User: The target is chloroplastic uroporphyrinogen decarboxylase 1 (HEME1) from Arabidopsis thaliana.

Target sequence: SSSSSDPLLVKAAKGQAISRPPAWMMRQAGRYMAVYQKLAKKHPSFRERSENTDLIVEISLQPWQAFRPDGVIIFSDILTPLPAFGVPFDIEEVKGPVIQSPIRTEEDMKRLHPIDFEKLQFVGDSLKILRREVGEHAAVLGFVGAPWTIATYIVEGGTTRTYTVIKNMCHTAPDVLRALLSHLTKAITEYVVYQVEHGAHCIQIFDSWGGQLTPEMWERWSKPYIEEIIHAVKKRCPDTPIVFYINGNGGLLERMKGTGADVIGLDWTVDMADGRRRLGSEVSVQGNVDPAYLFSPLPALTEEIERVVKCAGPKGHILNLGHGVLVGTPEEAVAHFFETARNLDYQTLFQNHVPAEKAEPELVV

Starting minibinder: SPEEVLEKFKELARKAEELGNPEQALEILLQLFNALVDEIRRLMREGVSPEEIQRLLDLIEALFEALENIATQLGDPQLAFNIEEAFQYIMQLLASLQSRL

Predicted complex (target, then binder):
């Protein structure tokens, strides 16, 4: 079909004229939903929930069935592709996710191999099903972790707040770290293309831990690899928009624009009008309602959504939170967010003069 | 009173940790998280003292220690990640409140 049949979210990402902002939420499927909690009790293994095609599809569709977002993101994890290129991981009862054989030396690097999509069939199969189920009404979203973020897990061996091993490695073994990041760049590029080929309309890159670097270190250890991914993907998948998001990104916005992403996701700490001004009109934005507004009275949530949309302007805006949905968020507020977004009309919002019901009756007499 | 609510909050967080049912403990802890976010937002509108900031810090630490322990018991890496994101969120919110002194 033609580009006029693209989902609203894709049109917004490309800066095309549309009548309202598309909306979706980071973390829109998850434990804040009673239906997810019920499923998780029946299937307590996270590996099963994230690697079984039927469960992935069911979980991914839960927010669609409840809220009808303009984007349906595959239920997955940024660590999902690791075993496919030689980095197995486990979920331990006490420690959570563990990477049994971290990569820290040249010898460790020998375990890496090109990504093997036979180990990722559940991703491709799930995306195909999602595309069939919702693709005429919503954009199907795939996602990846950025090379730096993935490398923190691979080097540290799991979750950490200090990043001591990888930060030290920047100084003591930089050539090994560059080799790891280059391998990840190639693997992630192929994984993005794989998701597009199997049904994704749009891909989000998460550099979740990029904010743990100073801006200069981010320019050195993260940005070049993200640039390479985006450049390669745009050559192979020229119609597919790329969204780029970092947690805590207020100090990085202009640098993020330099990666060539089509959409820059703003976190909640950035004033949308300021972020729009700093990024200019040639790149689209995503975000950035403070997730705490989902705990507010519903009229206050409406007002904040309208404020953010007005600040973002009528072109190139994907409405989202400026953070993932917070633990404990009421389902009613999420439903209200999507209903509000669906009922917005840019023409009304940006051409506001005296409303018809406020017209002076005396002018008629 | 605010001091009575604070002490009950700490008691509930401690009791949730001692429950033998981690799913029930999680539900209680999430209700406490919501209440804490509400309280910080109220104080942003009404004003805050340094003593109230310290009390909020103590409550945040107790709550997230309990949440982290429950996430470990459940073995759910996505929950653990969500809790870490929520911790970063509430610490940024508290820093914003503190800047108003």
């Amino acid at each position: 079909s033609s580009s006029s049949s693209d989902p609203l979210l894709v049109k917004a990402a490309k800066g095309q004229a549309i009548s309202r902002p598309p909306a979706w939420m980071m973390r829109q499927a998850g434990r804040y939903m009673a239906v997810y909690q019920k499923l998780a009790k029946k299937h307590p293994s996270f590996r099963e929930r994230s690697e079984n095609t039927d469960l992935i599809v069911e979980i991914s569709l839960q927010p669609w069935q409840a809220f009808r977002p303009d984007g349906v993101i595959i239920f997955s994890d940024i660590l999902t592709p690791l075993p496919a290129f030689g980095v197995p991981f486990d979920i331990e009862e006490v420690k959570g996710p563990v990477i049994q054989s971290p990569i820290r030396t040249e010898e460790d690097m020998k375990r890496l191999h090109p990504i093997d999509f036979e180990k990722l069939q559940f991703v491709g199969d799930s995306l195909k099903i999602l595309r069939r189920e919702v693709g005429e009404h919503a954009a199907v979203l795939g996602f990846v972790g950025a090379p730096w973020t993935i490398a923190t897990y691979i080097v540290e061996g799991g979750t950490t707040r200090t990043y001591t091993v990888i930060k030290n490695m920047c100084h003591t073994a930089p050539d090994v770290l560059r080799a790891l990041l280059s391998h990840l760049t190639k693997a992630i590029t192929e994984y993005v293309v794989y998701q597009v080929e199997h049904g994704a309309h749009c891909i989000q890159i998460f550099d979740s831990w990029g904010g743990q670097l100073t801006p200069e270190m981010w320019e050195r250890w993260s940005k070049p690899y993200i640039e390479e991914i985006i450049h390669a993907v745009k050559k192979r998948c020229p119609d597919t928009p790329i969204v780029f998001y970092i947690n805590g990104n207020g100090g990085l916005l202009e640098r993020m624009k330099g990666t060539g992403a089509d959409v820059i996701g703003l976190d909640w700490t950035v004033d949308m009008a300021d972020g729009r001004r700093r990024l200019g009109s040639e790149v689209s934005v995503q975000g950035n309602v403070d997730p705490a507004y989902l705990f507010s009275p519903l009229p206050a949530l409406t007002e904040e959504i309208e404020r953010v949309v007005k600040c973002a302007g009528p072109k190139g805006h994907i409405l989202n939170l400026g953070h993932g949905v917070l633990v404990g968020t009421p389902e009613e507020a999420v439903a209200h967010f999507f209903e509000t977004a669906r009922n917005l009309d840019y023409q009304t919002l940006f051409q506001n003069h005296v409303p018809a019901e406020k017209a002076e009756p005396e002018l008629v007499v | 009173s605010p001091e009575e609510v604070l002490e009950k909050f700490k008691e509930l967080a401690r009791k949730a940790e001692e429950l033998g049912n981690p799913e029930q403990a999680l539900e209680i802890l999430l209700q406490l998280f919501n209440a804490l976010v509400d309280e910080i937002r109220r104080l942003m509108r009404e004003g805050v003292s340094p003593e109230e900031i310290q009390r909020l810090l103590d409550l945040i630490e107790a709550l997230f220690e309990a949440l982290e322990n429950i996430a470990t018991q459940l073995g759910d890496p996505q929950l653990a990640f969500n809790i870490e994101e929520a911790f970063q969120y509430i610490m940024q919110l508290l820093a914003s409140l503190q800047s108003r002194l």

Reply: Every structure and binding outcome here is a computed prediction, not a measurement.

User: Does the binder variant N34->F + R41->V retain less affinity than the start?

Reply: Yes, it is predicted to retain less, so the start remains the best design so far. On binder helix 2, N34 rests against target F295, while R41 grazes target A292, Y293 and S296. With both polar side chains made hydrophobic, the binder cannot be placed reliably, so contacts cannot explain the loss or assign it to either mutation.

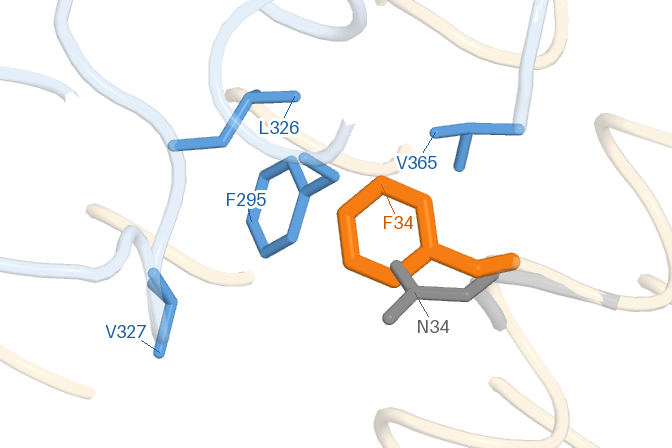
N34->F near target F295, L326 and V327, with the old binder overlaid on the new pose, the old side chain gray, the new one orange and target residues blue. Dashes in these pictures mark polar contacts in a single prediction; the description keeps to bonds found in a majority of the models.

User: Does L26->I + F33->M improve binding?

Reply: No, the prediction is a regression, and the start stays. Also on helix 2, binder L26 lightly brushes target R31, and F33 lies against target L326. Trading a rigid ring for flexible methionine may loosen that hydrophobic contact, but the variant's pose is uncertain and the two mutations are not separated.

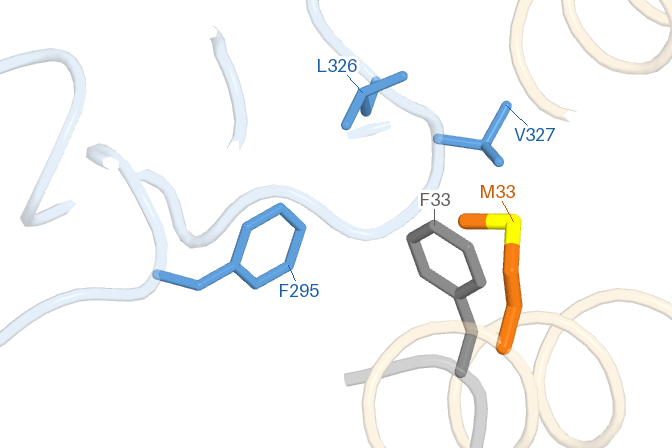
F33->M beside target F295, L326 and V327.

User: Would N34->W + Q92->L make a stronger or weaker binder?

Reply: Stronger, as modelled, and it becomes the best design so far. Where binder N34 meets only target F295, W34 spans A292, F295 and L326. On binder helix 4, L92 keeps glutamine's contact with target W268 but loses T269. The broad indole plausibly covers its hydrophobic patch better, and leucine suits an aromatic neighbour, though the credit belongs to the pair.

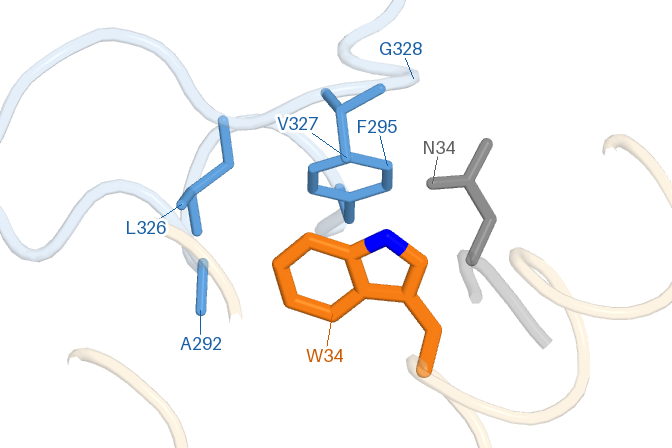
N34->W with target A292, F295 and L326.

User: Rank Q88->N against that new best design. Which binds more strongly?

Reply: Neither; the predictions look equivalent, so Q88 stays. Shortening this helix 4 amide moves its contact from target N247 to W209. Elsewhere, binder T72 and G75 gain hydrogen bonds to the backbone of target V94 and E93, respectively, without any evident benefit.

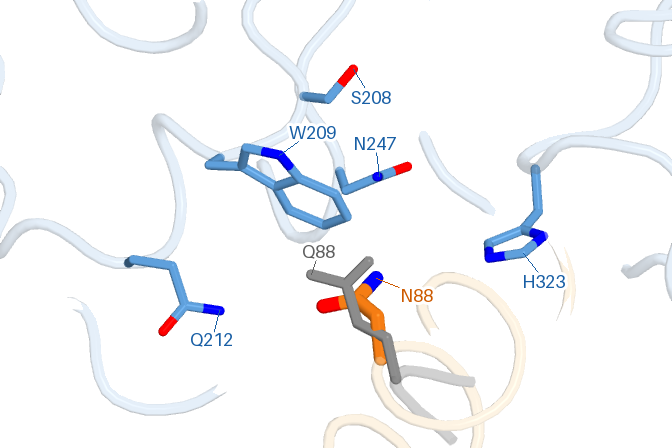
Q88->N among target W209, Q212 and N247.

User: True or false: N82->S would boost affinity.

Reply: False; computed affinity stays level, and serine is not adopted. Binder N82, on helix 4, sits against target V327, whereas the smaller serine only skims V327 and R27. New hydrogen bonds, including binder Q78 to target R27 and binder W34 to the target V327 backbone, may offset the looser fit.

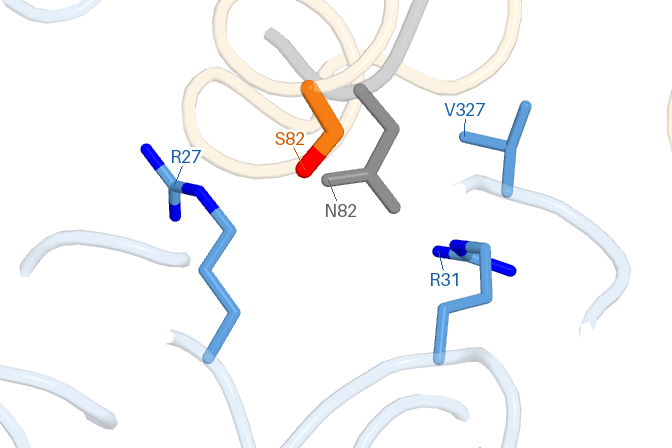
N82->S near target R27, R31 and V327.

User: Verdict on N82->E?

Reply: Neutral in the prediction, so N82 stays. Glutamate keeps the contact with target V327 but forms no salt bridge with the nearby target arginines. The pose shifts: binder F81 gains contacts with target R27 and W209, while the losses include a salt bridge between binder R41 and target D290. These changes may roughly cancel.

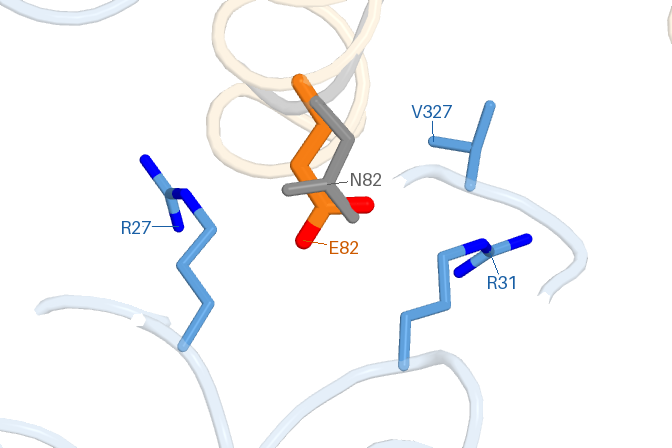
N82->E near target R27, R31 and V327.

User: Does N82->D retain less affinity than the best design so far?

Reply: No, it is predicted to hold more, and D82 is carried forward. Aspartate preserves the contact with target V327 and adds a salt bridge to target R27. Binder Q78 also meets target R31, and binder E85 hydrogen-bonds to the target G324 backbone. Since glutamate brings no gain, the likely lesson is that the negative charge needs a side chain of asparagine's length to position it.

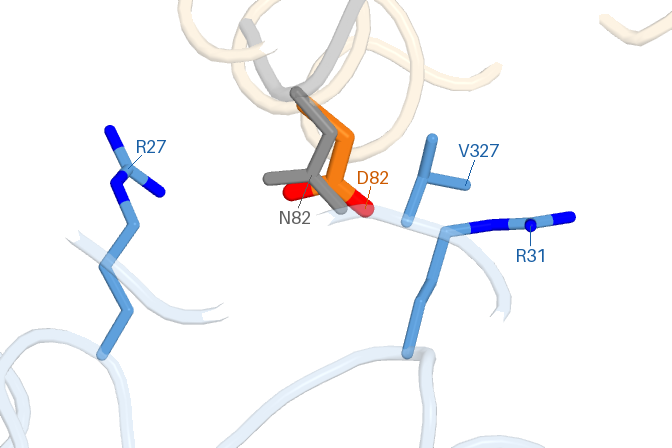
N82->D near target R27, R31 and V327.

User: Is E84->W + A86->V an improvement?

Reply: No, it is a predicted regression, and neither helix 4 mutation is kept. Binder E84 pairs with target R161 and leans on W209. Tryptophan touches target W209 and T159 but gives up the salt bridge. Binder V86, like the alanine before it, hardly reaches target V327. The bridge from binder D76 to target R31 also disappears, so lost charge pairing may outweigh the added hydrophobic surface.

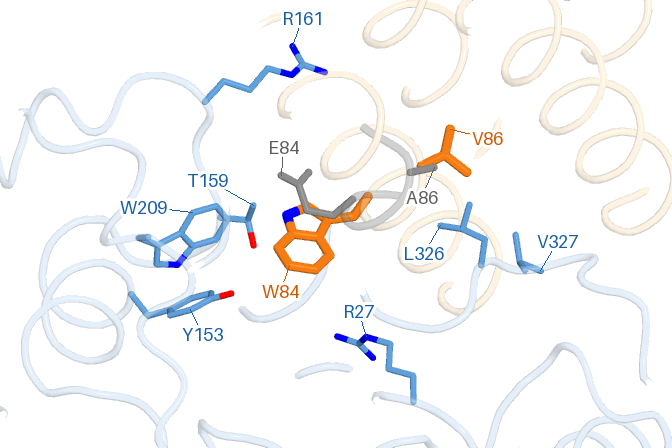
E84->W + A86->V with target T159, R161, W209, L326 and V327.

User: Would you call F81->M + A86->F a stronger or weaker binder?

Reply: Weaker, by prediction, so the best design so far stands. On helix 4, binder F81 contacts target F46 and P97, while methionine keeps only F46. Binder F86 reaches target L326 and V327 more fully than alanine, but neighbouring E85 loses its packing against target H323 and its hydrogen bond to G324. Removing one ring may cost contact, or adding the other may disturb its neighbours; the pair leaves this open.

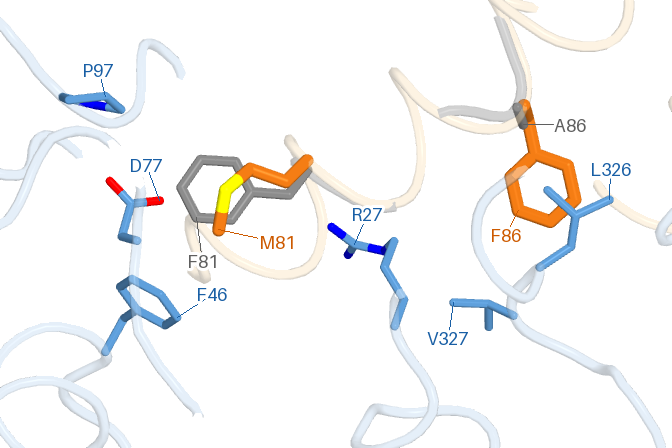
F81->M + A86->F with target F46, P97, L326 and V327.

User: Which binds more strongly, F64->Q + E68->D or the best design so far?

Reply: The best design so far, by a large predicted margin, and it is retained. Both helix 3 positions face target R161. Binder Q64 touches it more than F64 does, and D68 keeps the salt bridge made by E68, so the local contacts do not explain the drop. The effect may be indirect, since binder F81 leaves target F46 and P97, and binder Q78 leaves target R31.

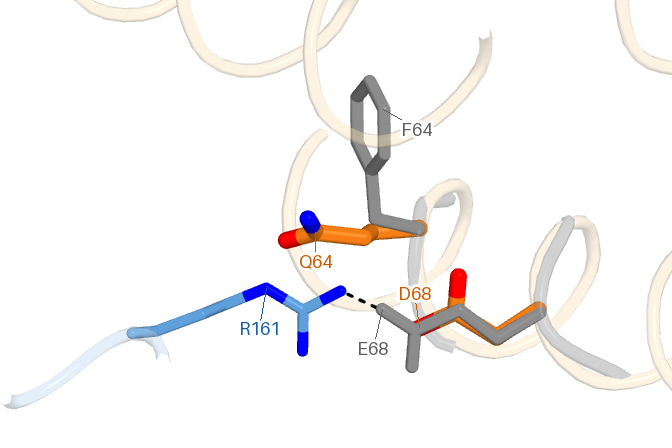
F64->Q + E68->D beside target R161.

User: True or false: Q78->E + A86->L would raise affinity.

Reply: True, predicted affinity rises, making this the best design so far. On helix 4, binder E78 keeps glutamine's contacts with target R31 and Y36, including the Y36 hydrogen bond, and adds contact with F46 and a salt bridge to R49. Binder L86 settles against target L326 and V327, which alanine scarcely reaches.

Both changes look complementary, though neither is tested alone. Binder E85 loses the same contacts as in the variant containing F86, so that loss alone is unlikely to explain the earlier setback.

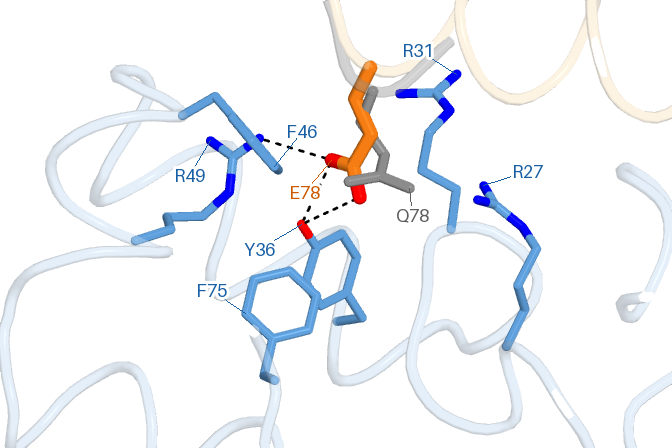
Q78->E among target R31, Y36, F46 and R49.

User: Verdict on D82->Y + E84->Q?

Reply: Detrimental, as computed, and the pair is dropped. In the best design so far, binder D82 forms salt bridges with target R27 and R31, and binder E84 with target R161. Y82 still touches R27 and R31 and hydrogen-bonds to the R31 backbone. Q84 hydrogen-bonds to target Y153, Y163 and the T160 backbone. These neutral interactions apparently fail to make up for the lost charge pairs.

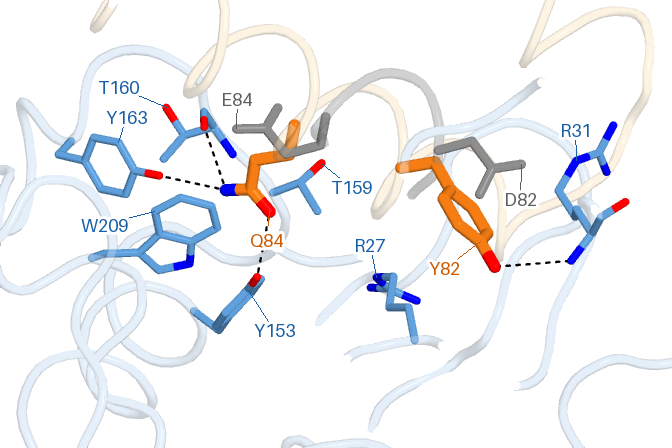
D82->Y + E84->Q with target R27, R31, Y153, T160 and Y163.

User: Does E84->Q + F87->Q retain less affinity?

Reply: No, it is expected to retain about the same, and the best design so far is unchanged. Binder Q84 stays against target W209 without the bridge to R161, and Q87, a turn along helix 4, loses most of phenylalanine's contact with that arginine. The E84 salt bridge therefore seems dispensable here. That points toward D82->Y as the previous variant's problem, and suggests that E84->W + A86->V suffers from more than losing this charge.

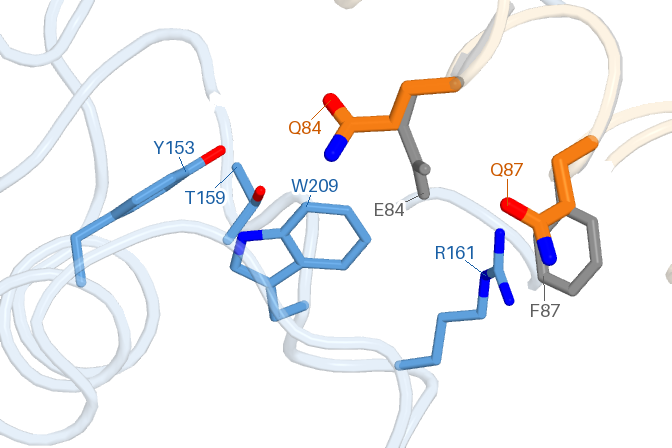
E84->Q + F87->Q near target R161 and W209.

User: Does D82->I + Y89->V represent an improvement?

Reply: No, predicted binding is far worse, and neither mutation is kept. Isoleucine cannot form binder D82's salt bridges to target R27 and R31. Further along helix 4, binder Y89 nestles among target W268, D290, P291 and L326 and hydrogen-bonds to D290, while valine lacks both its reach and its hydroxyl. Two anchors are plausibly lost together, but there is no trustworthy pose from which to read the new contacts.

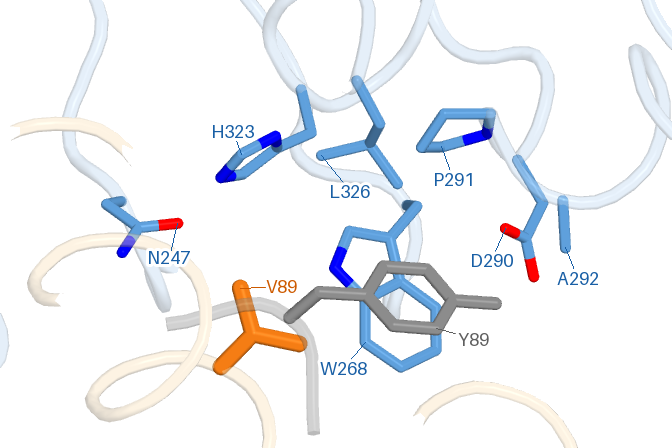
Y89->V among target W268, D290, P291 and L326.

User: Which design is best overall, and what does this target want from a binder?

Reply: The best carries N34->W + Q78->E + N82->D + A86->L + Q92->L. It is predicted to bind far better than the start, with a confidently modelled interface.

Final sequence: SPEEVLEKFKELARKAEELGNPEQALEILLQLFWALVDEIRRLMREGVSPEEIQRLLDLIEALFEALENIATQLGDPELAFDIEELFQYIMLLLASLQSRL

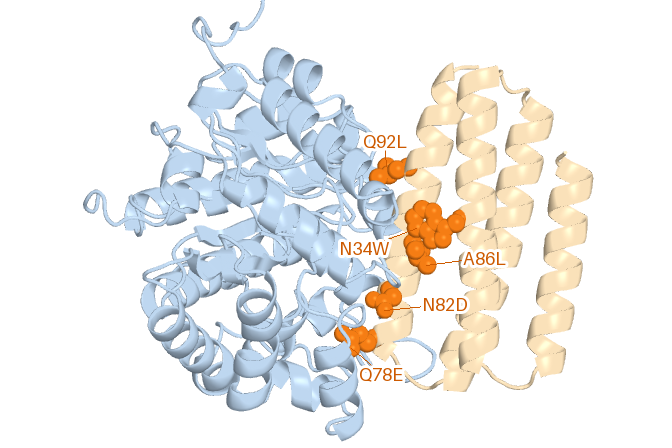
The final complex, with the target pale blue, the binder pale orange and side chains that differ from the start as orange spheres.

The predictions favor a binder whose helix 4 presents acids to the target's arginines: E78 to R49, D82 to R27 and R31, and E85 to R27. The clearest evidence is at binder position 82, where aspartate helps on its own and serine and glutamate do not.

Around those charges, they favor substantial hydrophobic side chains: binder W34 on target A292, F295 and L326; L86 on target L326 and V327; and L92, which finally lies against target G248 and T269. Binder F81 covers target F46 and P97, and binder Y89 supplies a ring for target W268 and a hydrogen bond for D290. Support for these choices comes from contacts and paired mutations.

The predictions argue against replacing binder D82 with bulky neutral residues, removing the rings at F33, F81 or Y89, or introducing N34->F + R41->V, E84->W + A86->V or especially F64->Q + E68->D. Each of these warnings also rests on paired changes. Binder positions 84 and 87 appear to tolerate glutamine together, and position 88 accepts asparagine.